# Substitutions in a nanobody against an Acinetobacter isomerase

The target is 5-carboxymethyl-2-hydroxymuconate isomerase from Acinetobacter.

Target sequence: MPHIHLEYSDQLQALEMKPLLSRINRTLVENGLFGNASDIKSRAICQQDYVIGLDESAQAYVHAKISILKGRSTALKQEISRTVLEVLQDYLPPQNELTLQLCVEILEMDPDIYSKAIIHP

Starting nanobody, numbered sequentially along the chain: EVKLVESGGGLVQPGGSLRLSCAASGFEFEVTIMGWYRQTPGKQRDLVADILVLGETNYGDSVKGRFTISRDNTKNTVYLQMNSLKPEDTAVYYCARIRVRGGLRYPYWGQGTQVTVSS

Backbone model:
Amino acid sequence: MPHIHLEYSDQLQALEMKPLLSRINRTLVENGLFGNASDIKSRAICQQDYVIGLDESAQAYVHAKISILKGRSTALKQEISRTVLEVLQDYLPPQNELTLQLCVEILEMDPDIYSKAIIHP
Amino acid sequence: EVKLVESGGGLVQPGGSLRLSCAASGFEFEVTIMGWYRQTPGKQRDLVADILVLGETNYGDSVKGRFTISRDNTKNTVYLQMNSLKPEDTAVYYCARIRVRGGLRYPYWGQGTQVTVSS
């Protein structure tokens, strides 16, 4: 189950996003925040059409949405978001003349309407 | 203020058992990796066992099968059950709060409790 979507503005398109996604997944596993590493599915989507605020200054963003099933404590959800934010901060160096906003949110899915299957080779 | 208070150490005969306890405060215990380290004179502190946020456990090779780490999030307490104790297990045992960043471990230790295994 956990699904991770990174949405980011195209000023960052030169950054290698697969290594970032791998580091996020590894860090979550190393901290014991998810029990099965193979369940974590992470992807990144570059966005060309966006506005930040009033479009009056040079800004970029990375927005991580982390979808998990309901039932985890607020403290655990906060630790997941804090951990991912820390990985983003470590991976994304300061950008010259560009303010970078890093945002991580936890989204909860209802287990009664979430469906999953595994097809083995 | 992070506080880790170990208890349960003492003198025990080979083959005996001890249960160490560590009462923790000053941080969000339920979302923290906890562990036990030990140190003999003149040597570095070695990881004995850790317990991850969701309860997965890891052990040093020399204690695997004899020691069991557990946690009680309602009491902010981590335990080390030590069975089949050997003279080689004689050490100061430290409770630790462990952070992992960039694949590296950053323990914060308590004051320690002495365990002595001798006939």

Every structure and outcome here is computed rather than measured, and each effect comes from comparing predicted interfaces.

## 1. V53I+R101L

Following V53I+R101L, the nanobody is predicted to bind more strongly than the starting design. In CDR2, Val53 rests against target Leu33; Ile53 keeps that contact and adds packing and a backbone-to-backbone hydrogen bond with target Asn31. In CDR3, Leu101 gives up the salt bridges of Arg101 to target Glu86 and Asp90, and lies against Glu86, Val87 and Asp90 instead. Despite its acidic residues, this stretch of helix may suit a nonpolar partner.

Elsewhere, binder Arg99 takes up a salt bridge to target Glu86 and binder Gly102 gains a backbone hydrogen bond to target Thr27, while binder Glu30 and Leu54 lose packing with target Ala75 and Phe34, respectively. Neither substitution can be credited alone. Both carry forward, making this variant the parent sequence.

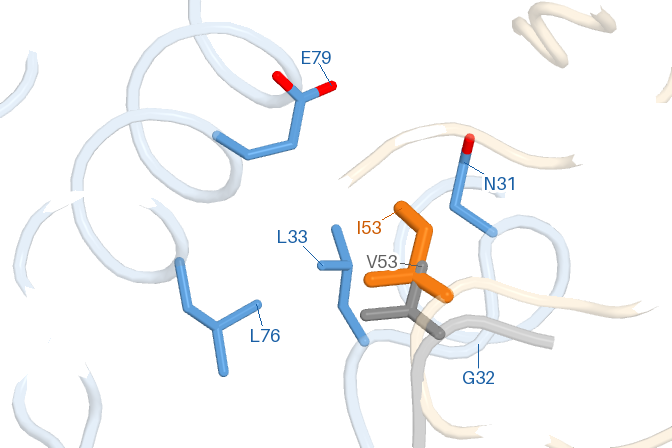
V53I is shown with the old side chain gray, the new one orange, and target residues including Asn31 and Leu33 blue. These views use one predicted model apiece and draw its polar contacts as dashes; the text follows the consensus of the predictions, so the two can differ.

## 2. V31R+I33N

Computed against the parent sequence, V31R+I33N is strongly negative for binding. In the parent's CDR1, Val31 contacts target Ala75 and Glu79, and Ile33 contacts target Asn31. The variant cannot be placed reliably, so its contacts are unknown. Polar replacements may disrupt this packing, but either could be responsible.

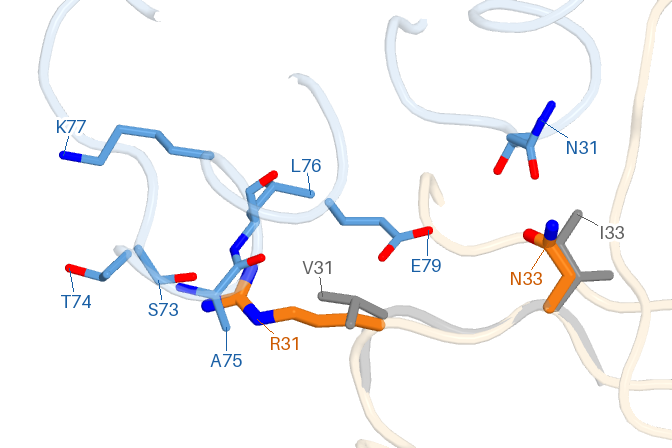
V31R+I33N is overlaid on the parent's pose, near target Asn31, Ala75 and Glu79.

## 3. V100Y+G102A

Built from the parent sequence, the V100Y+G102A variant is the stronger predicted binder. In CDR3, Tyr100 preserves valine's packing against target Glu30 and its backbone hydrogen bond to target Asn31. Ala102 retains glycine's backbone hydrogen bond to target Thr27 and now also touches target Arg23. The larger side chains plausibly cover this helix more fully, although their contributions are not separated here. Both join the parent sequence.

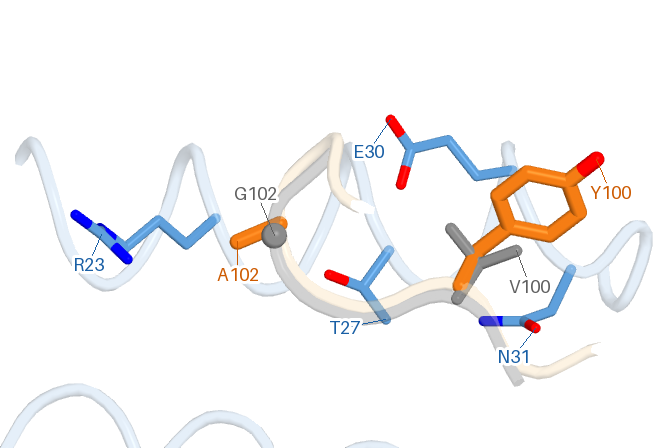
V100Y+G102A is shown with target Arg23, Thr27, Glu30 and Asn31.

## 4. V31N+L52Q

With the parent sequence as the baseline, V31N+L52Q sharply lowers predicted affinity. Before the change, binder Val31 meets target Ala75 and Glu79, and Leu52 in CDR2 sits against target Asn31 and Gly32. No dependable binding arrangement emerges afterward. Amides are costly to bury without hydrogen-bond partners, which could matter at either site.

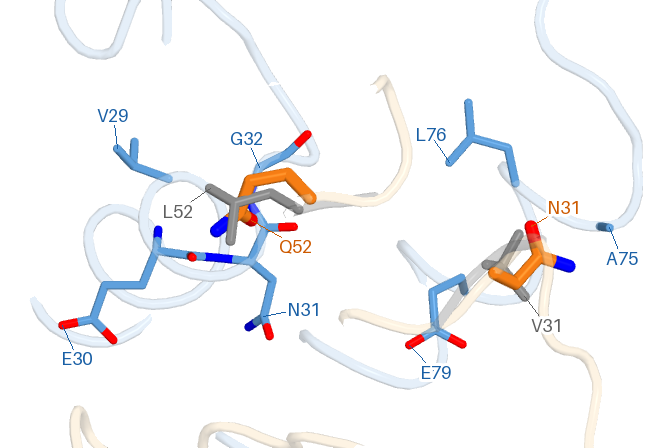
V31N+L52Q is overlaid on the parent's pose, beside target Asn31, Gly32, Ala75 and Glu79.

## 5. E30R+V31A

In modelled binding, the E30R+V31A variant greatly underperforms the parent sequence. The binder's Glu30, in CDR1, only grazes target Ala75, whereas its Val31 is seated against Ala75 and Glu79. The variant's position on the target is uncertain. Alanine may be too small to fill valine's place, though the neighboring charge reversal could also contribute.

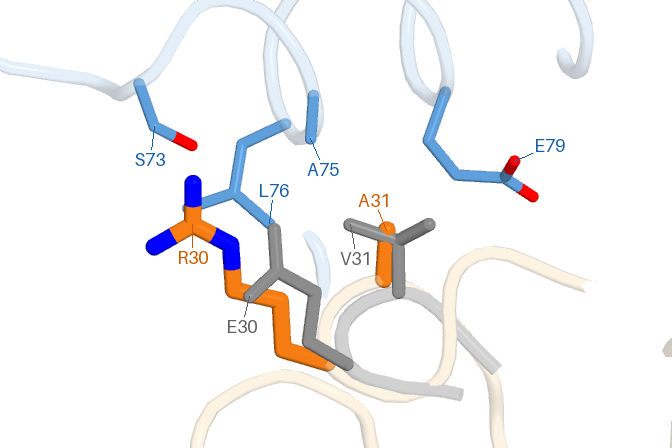
E30R+V31A is shown with target Ser73, Ala75, Leu76 and Glu79.

## 6. G103D

Predicted binding by the G103D variant trails far behind that of the parent sequence. Gly103 in CDR3 makes a backbone hydrogen bond to target Glu30; with aspartate there, the model finds no trustworthy pose. Repulsion between the carboxylates is a plausible cause, and the loop may also depend on glycine's backbone freedom.

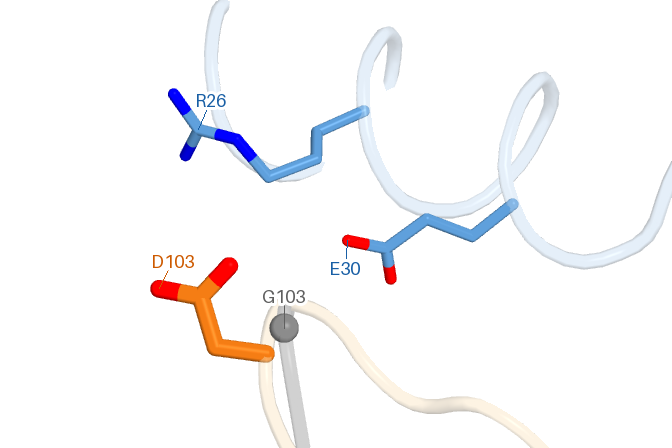
G103D is shown beside target Arg26 and Glu30.

## 7. L54G+G103S

Following L54G+G103S, the nanobody is expected to bind more weakly than the parent sequence. Leu54 in CDR2 packs against target Gly32, Leu33 and Leu76, whereas Gly54 offers only a hydrogen bond between its backbone and that of Gly32. Binder Ser103 keeps the backbone hydrogen bond to target Glu30 and adds another through its side chain. Lost hydrophobic packing may outweigh the new polar contacts, but a cost from serine cannot be excluded.

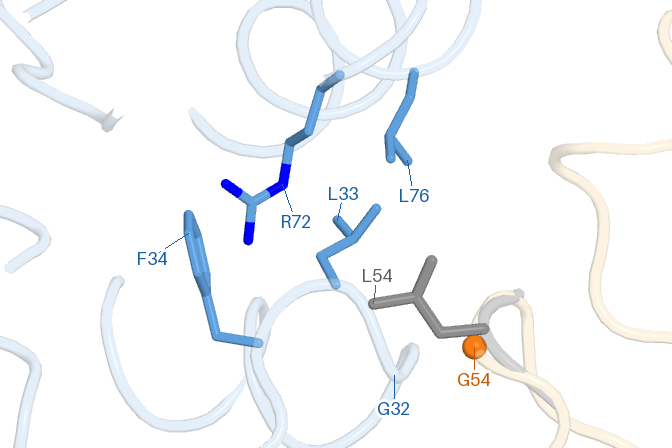
L54G is shown with target residues including Gly32, Leu33 and Leu76.

## 8. L54I+L101R

Compared with the parent sequence, the computed effect of L54I+L101R on binding is strongly negative. Binder Leu54 contacts target Gly32, Leu33 and Leu76, and binder Leu101 contacts target Glu86, Val87 and Asp90. The new complex is too uncertain to assign contacts. Isoleucine branches nearer the backbone and may fit poorly, while arginine returns a charge to a site where leucine packs. The result cannot be assigned to either alone.

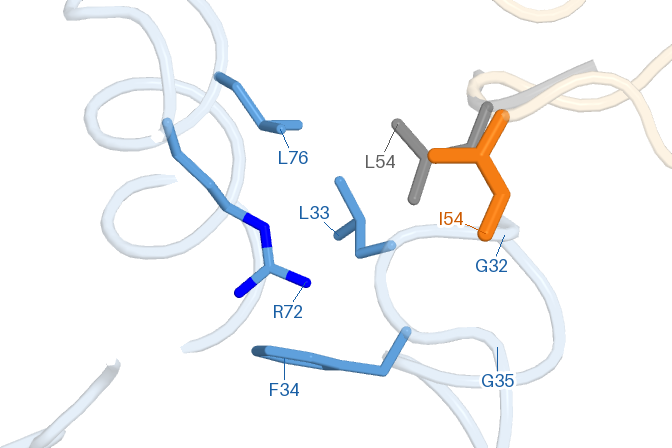
L54I is shown with target residues including Gly32, Leu33, Phe34 and Leu76.

## 9. Y100L

Made from the parent sequence, the Y100L variant is by far the weaker predicted binder. Like tyrosine, Leu100 in CDR3 lies against target Glu30 and hydrogen-bonds through its backbone to target Asn31. It even adds packing with Asn31, and binder Val31 gains contact with target Leu76. These contacts do not explain the loss.

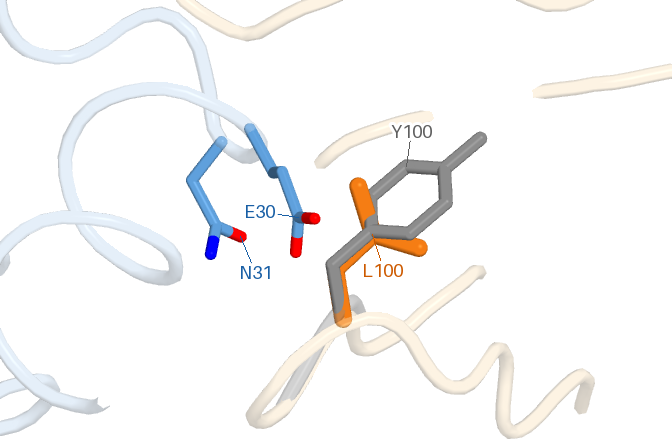
Y100L is shown beside target Glu30 and Asn31.

## 10. R99K

Relative to the parent sequence, R99K keeps predicted affinity near baseline. Arg99 in CDR3 forms a salt bridge with target Glu86. Lys99 bridges to both Glu79 and Glu86 and hydrogen-bonds to Thr83 on the same target helix. Binder Glu28 also gains a salt bridge to target Arg82, and contact with target Leu76 passes from binder Leu54 to Val31.

Either positive side chain appears to suit this acidic patch, and the added contacts bring no clear advantage. The parent sequence retains arginine.

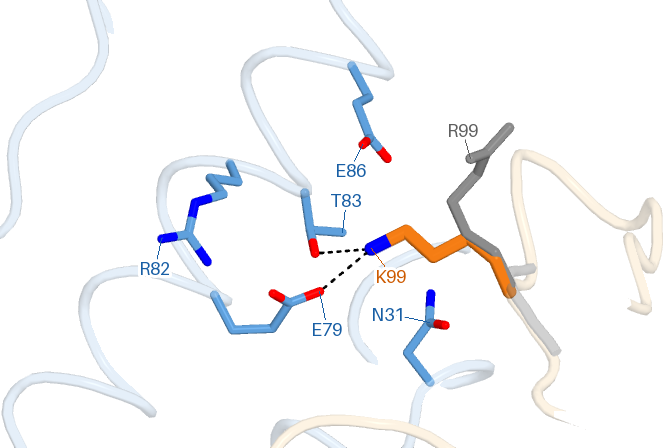
R99K is shown with target residues including Glu79, Thr83 and Glu86.

## 11. I53L+L101I

The I53L+L101I variant underperforms the parent sequence in predicted binding. Binder Leu53 preserves isoleucine's backbone hydrogen bond with target Asn31 and its packing against target Leu33. Binder Ile101, however, touches only target Glu86, losing leucine's contacts with Val87 and Asp90. New salt bridges from binder Glu28 to target Arg82 and from binder Arg99 to target Glu79 do not compensate. Reduced packing at position 101 is the likelier cause, although it is not isolated.

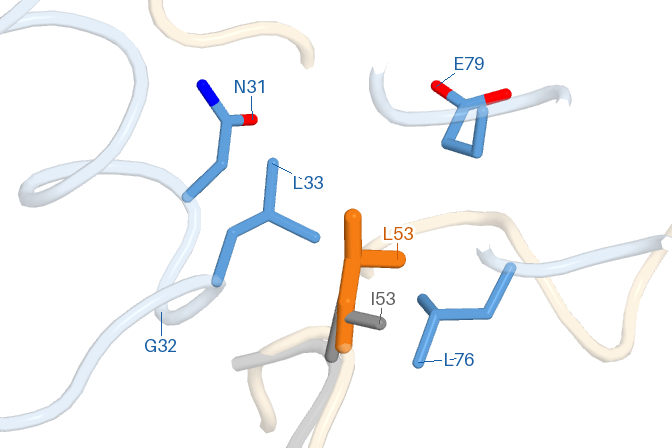
I53L is shown with target residues including Asn31, Gly32 and Leu33.

## 12. V31Q+A102Y

Modelled binding by the V31Q+A102Y variant falls far short of that of the parent sequence. Binder Val31 fits against target Ala75 and Glu79, while binder Ala102 touches target Arg23 and hydrogen-bonds through its backbone to Thr27. The variant has no reliable placement. Both replacements are larger, so crowding at either site is possible, as is a penalty for glutamine's polarity.

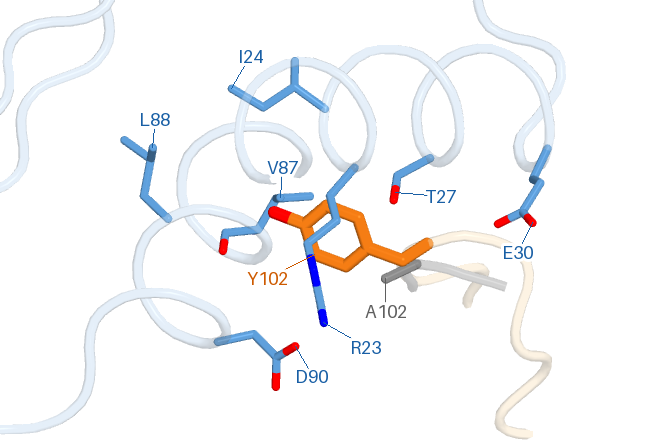
A102Y is overlaid on the parent's pose, among target residues including Arg23, Thr27 and Val87.

## 13. L101K

Following L101K, the nanobody is predicted to bind much more weakly than the parent sequence. Binder Leu101 lies across target Glu86, Val87 and Asp90, and the lysine variant yields no convincing complex. The nearby acids might seem to invite a positive charge, but this single substitution suggests that nonpolar packing around target Val87 matters more. That reading also fits the arginine and isoleucine variants.

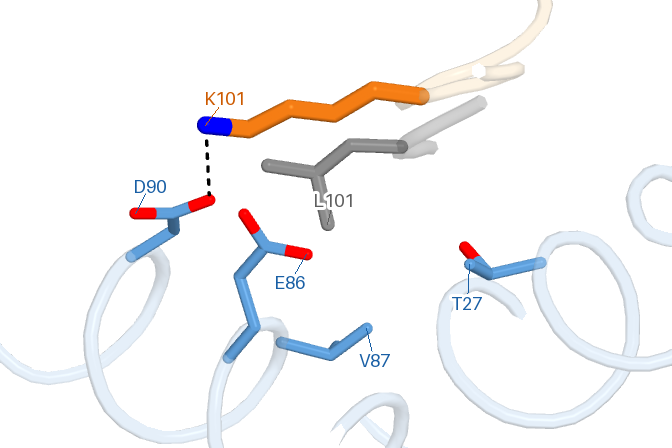
L101K is shown with target Thr27, Glu86, Val87 and Asp90.

## 14. Y100T

Computed against the parent sequence, Y100T is negative for binding. Binder Thr100 hydrogen-bonds to target Asn31, but lacks tyrosine's backbone hydrogen bond to that residue and its packing against target Glu30. Those losses may contribute, yet leucine keeps both contacts and fares worse. Something more particular to tyrosine, perhaps its flat ring, seems to be favored.

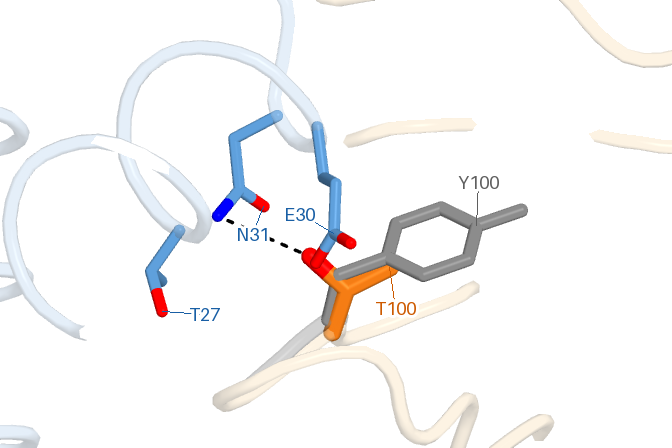
Y100T is shown with target Thr27, Glu30 and Asn31.

## 15. V31L+R99Q

Derived from the parent sequence, the V31L+R99Q variant is predicted to be a much weaker binder. In the parent, Val31 contacts target Ala75 and Glu79, and Arg99 pairs with target Glu86. How the variant docks is unresolved. Leucine is nonpolar but may be too long for valine's site, and neutral glutamine cannot form a salt bridge; either could account for the decline.

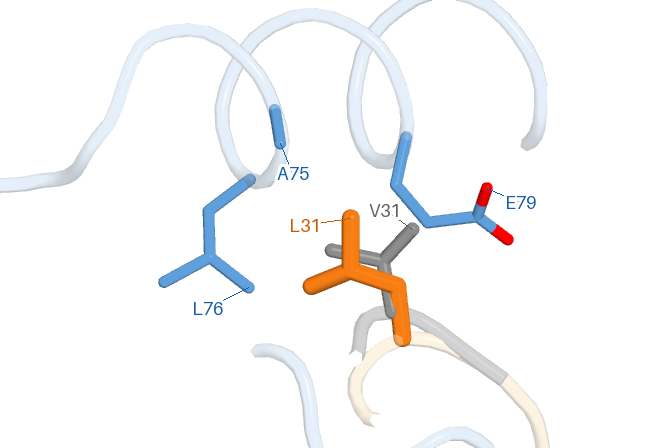
V31L is shown with target Ala75, Leu76 and Glu79.

## 16. I33V

With the parent sequence as the baseline, I33V greatly raises predicted affinity. Val33 in CDR1 is one carbon smaller than isoleucine and still rests against target Asn31. The contacts change elsewhere: binder Leu54 exchanges packing against target Gly32 for a backbone-to-backbone hydrogen bond, and binder Arg99 gains a salt bridge to target Glu79 and a hydrogen bond to Thr83. The smaller side chain may let the neighboring loops settle more favorably. This substitution is kept.

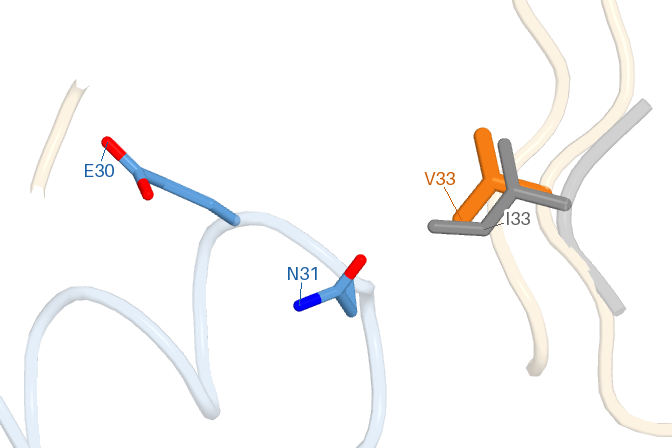
I33V is shown beside target Glu30 and Asn31.

## The resulting design

The best design overall carries I33V+V53I+V100Y+R101L+G102A and is predicted to bind far more strongly than the starting nanobody, with a confidently modelled interface.

Final sequence: EVKLVESGGGLVQPGGSLRLSCAASGFEFEVTVMGWYRQTPGKQRDLVADILILGETNYGDSVKGRFTISRDNTKNTVYLQMNSLKPEDTAVYYCARIRYLAGLRYPYWGQGTQVTVSS

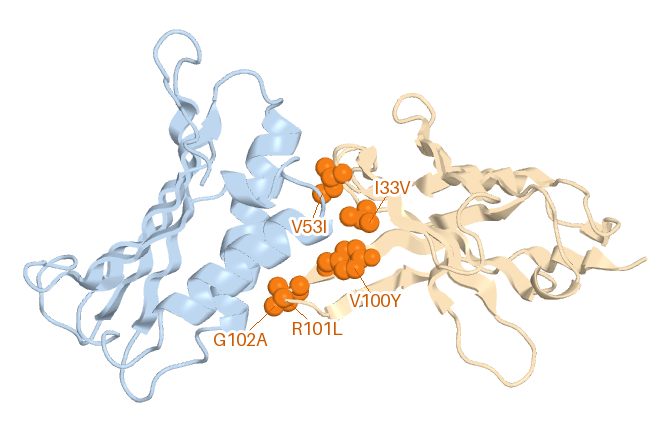
The whole final complex is shown with the target pale blue, the binder pale orange and the side chains that differ from the start as orange spheres.

## What this target wants from a binder

The predictions favor aliphatic side chains of closely matched size in CDR1 and CDR2. Binder Val33, Leu52, Ile53 and Leu54 cover the target from Asn31 to Phe34, supported by backbone hydrogen bonds, and valine is much preferred to isoleucine at binder position 33. Binder Val31 covers target Ala75 and Glu79. Every variant replacing it fares far worse, although each also carries another substitution.

In CDR3, the predictions favor a positive residue at 99 facing target Glu79 and Glu86, tyrosine at 100 against target Glu30 and Asn31, and leucine at 101 reaching target Val87. Small residues follow, with binder Ala102 and Gly103 making backbone hydrogen bonds to target Thr27 and Glu30, respectively.

Single substitutions argue against leucine or threonine at binder position 100, lysine at 101 and aspartate at 103. Paired substitutions caution, less conclusively, against polar residues at 31, 33 and 52, replacing Leu54, removing the charge at 99 and adding a large side chain at 102. Throughout, the predictions appear to favor a close fit over simply adding hydrogen bonds or salt bridges.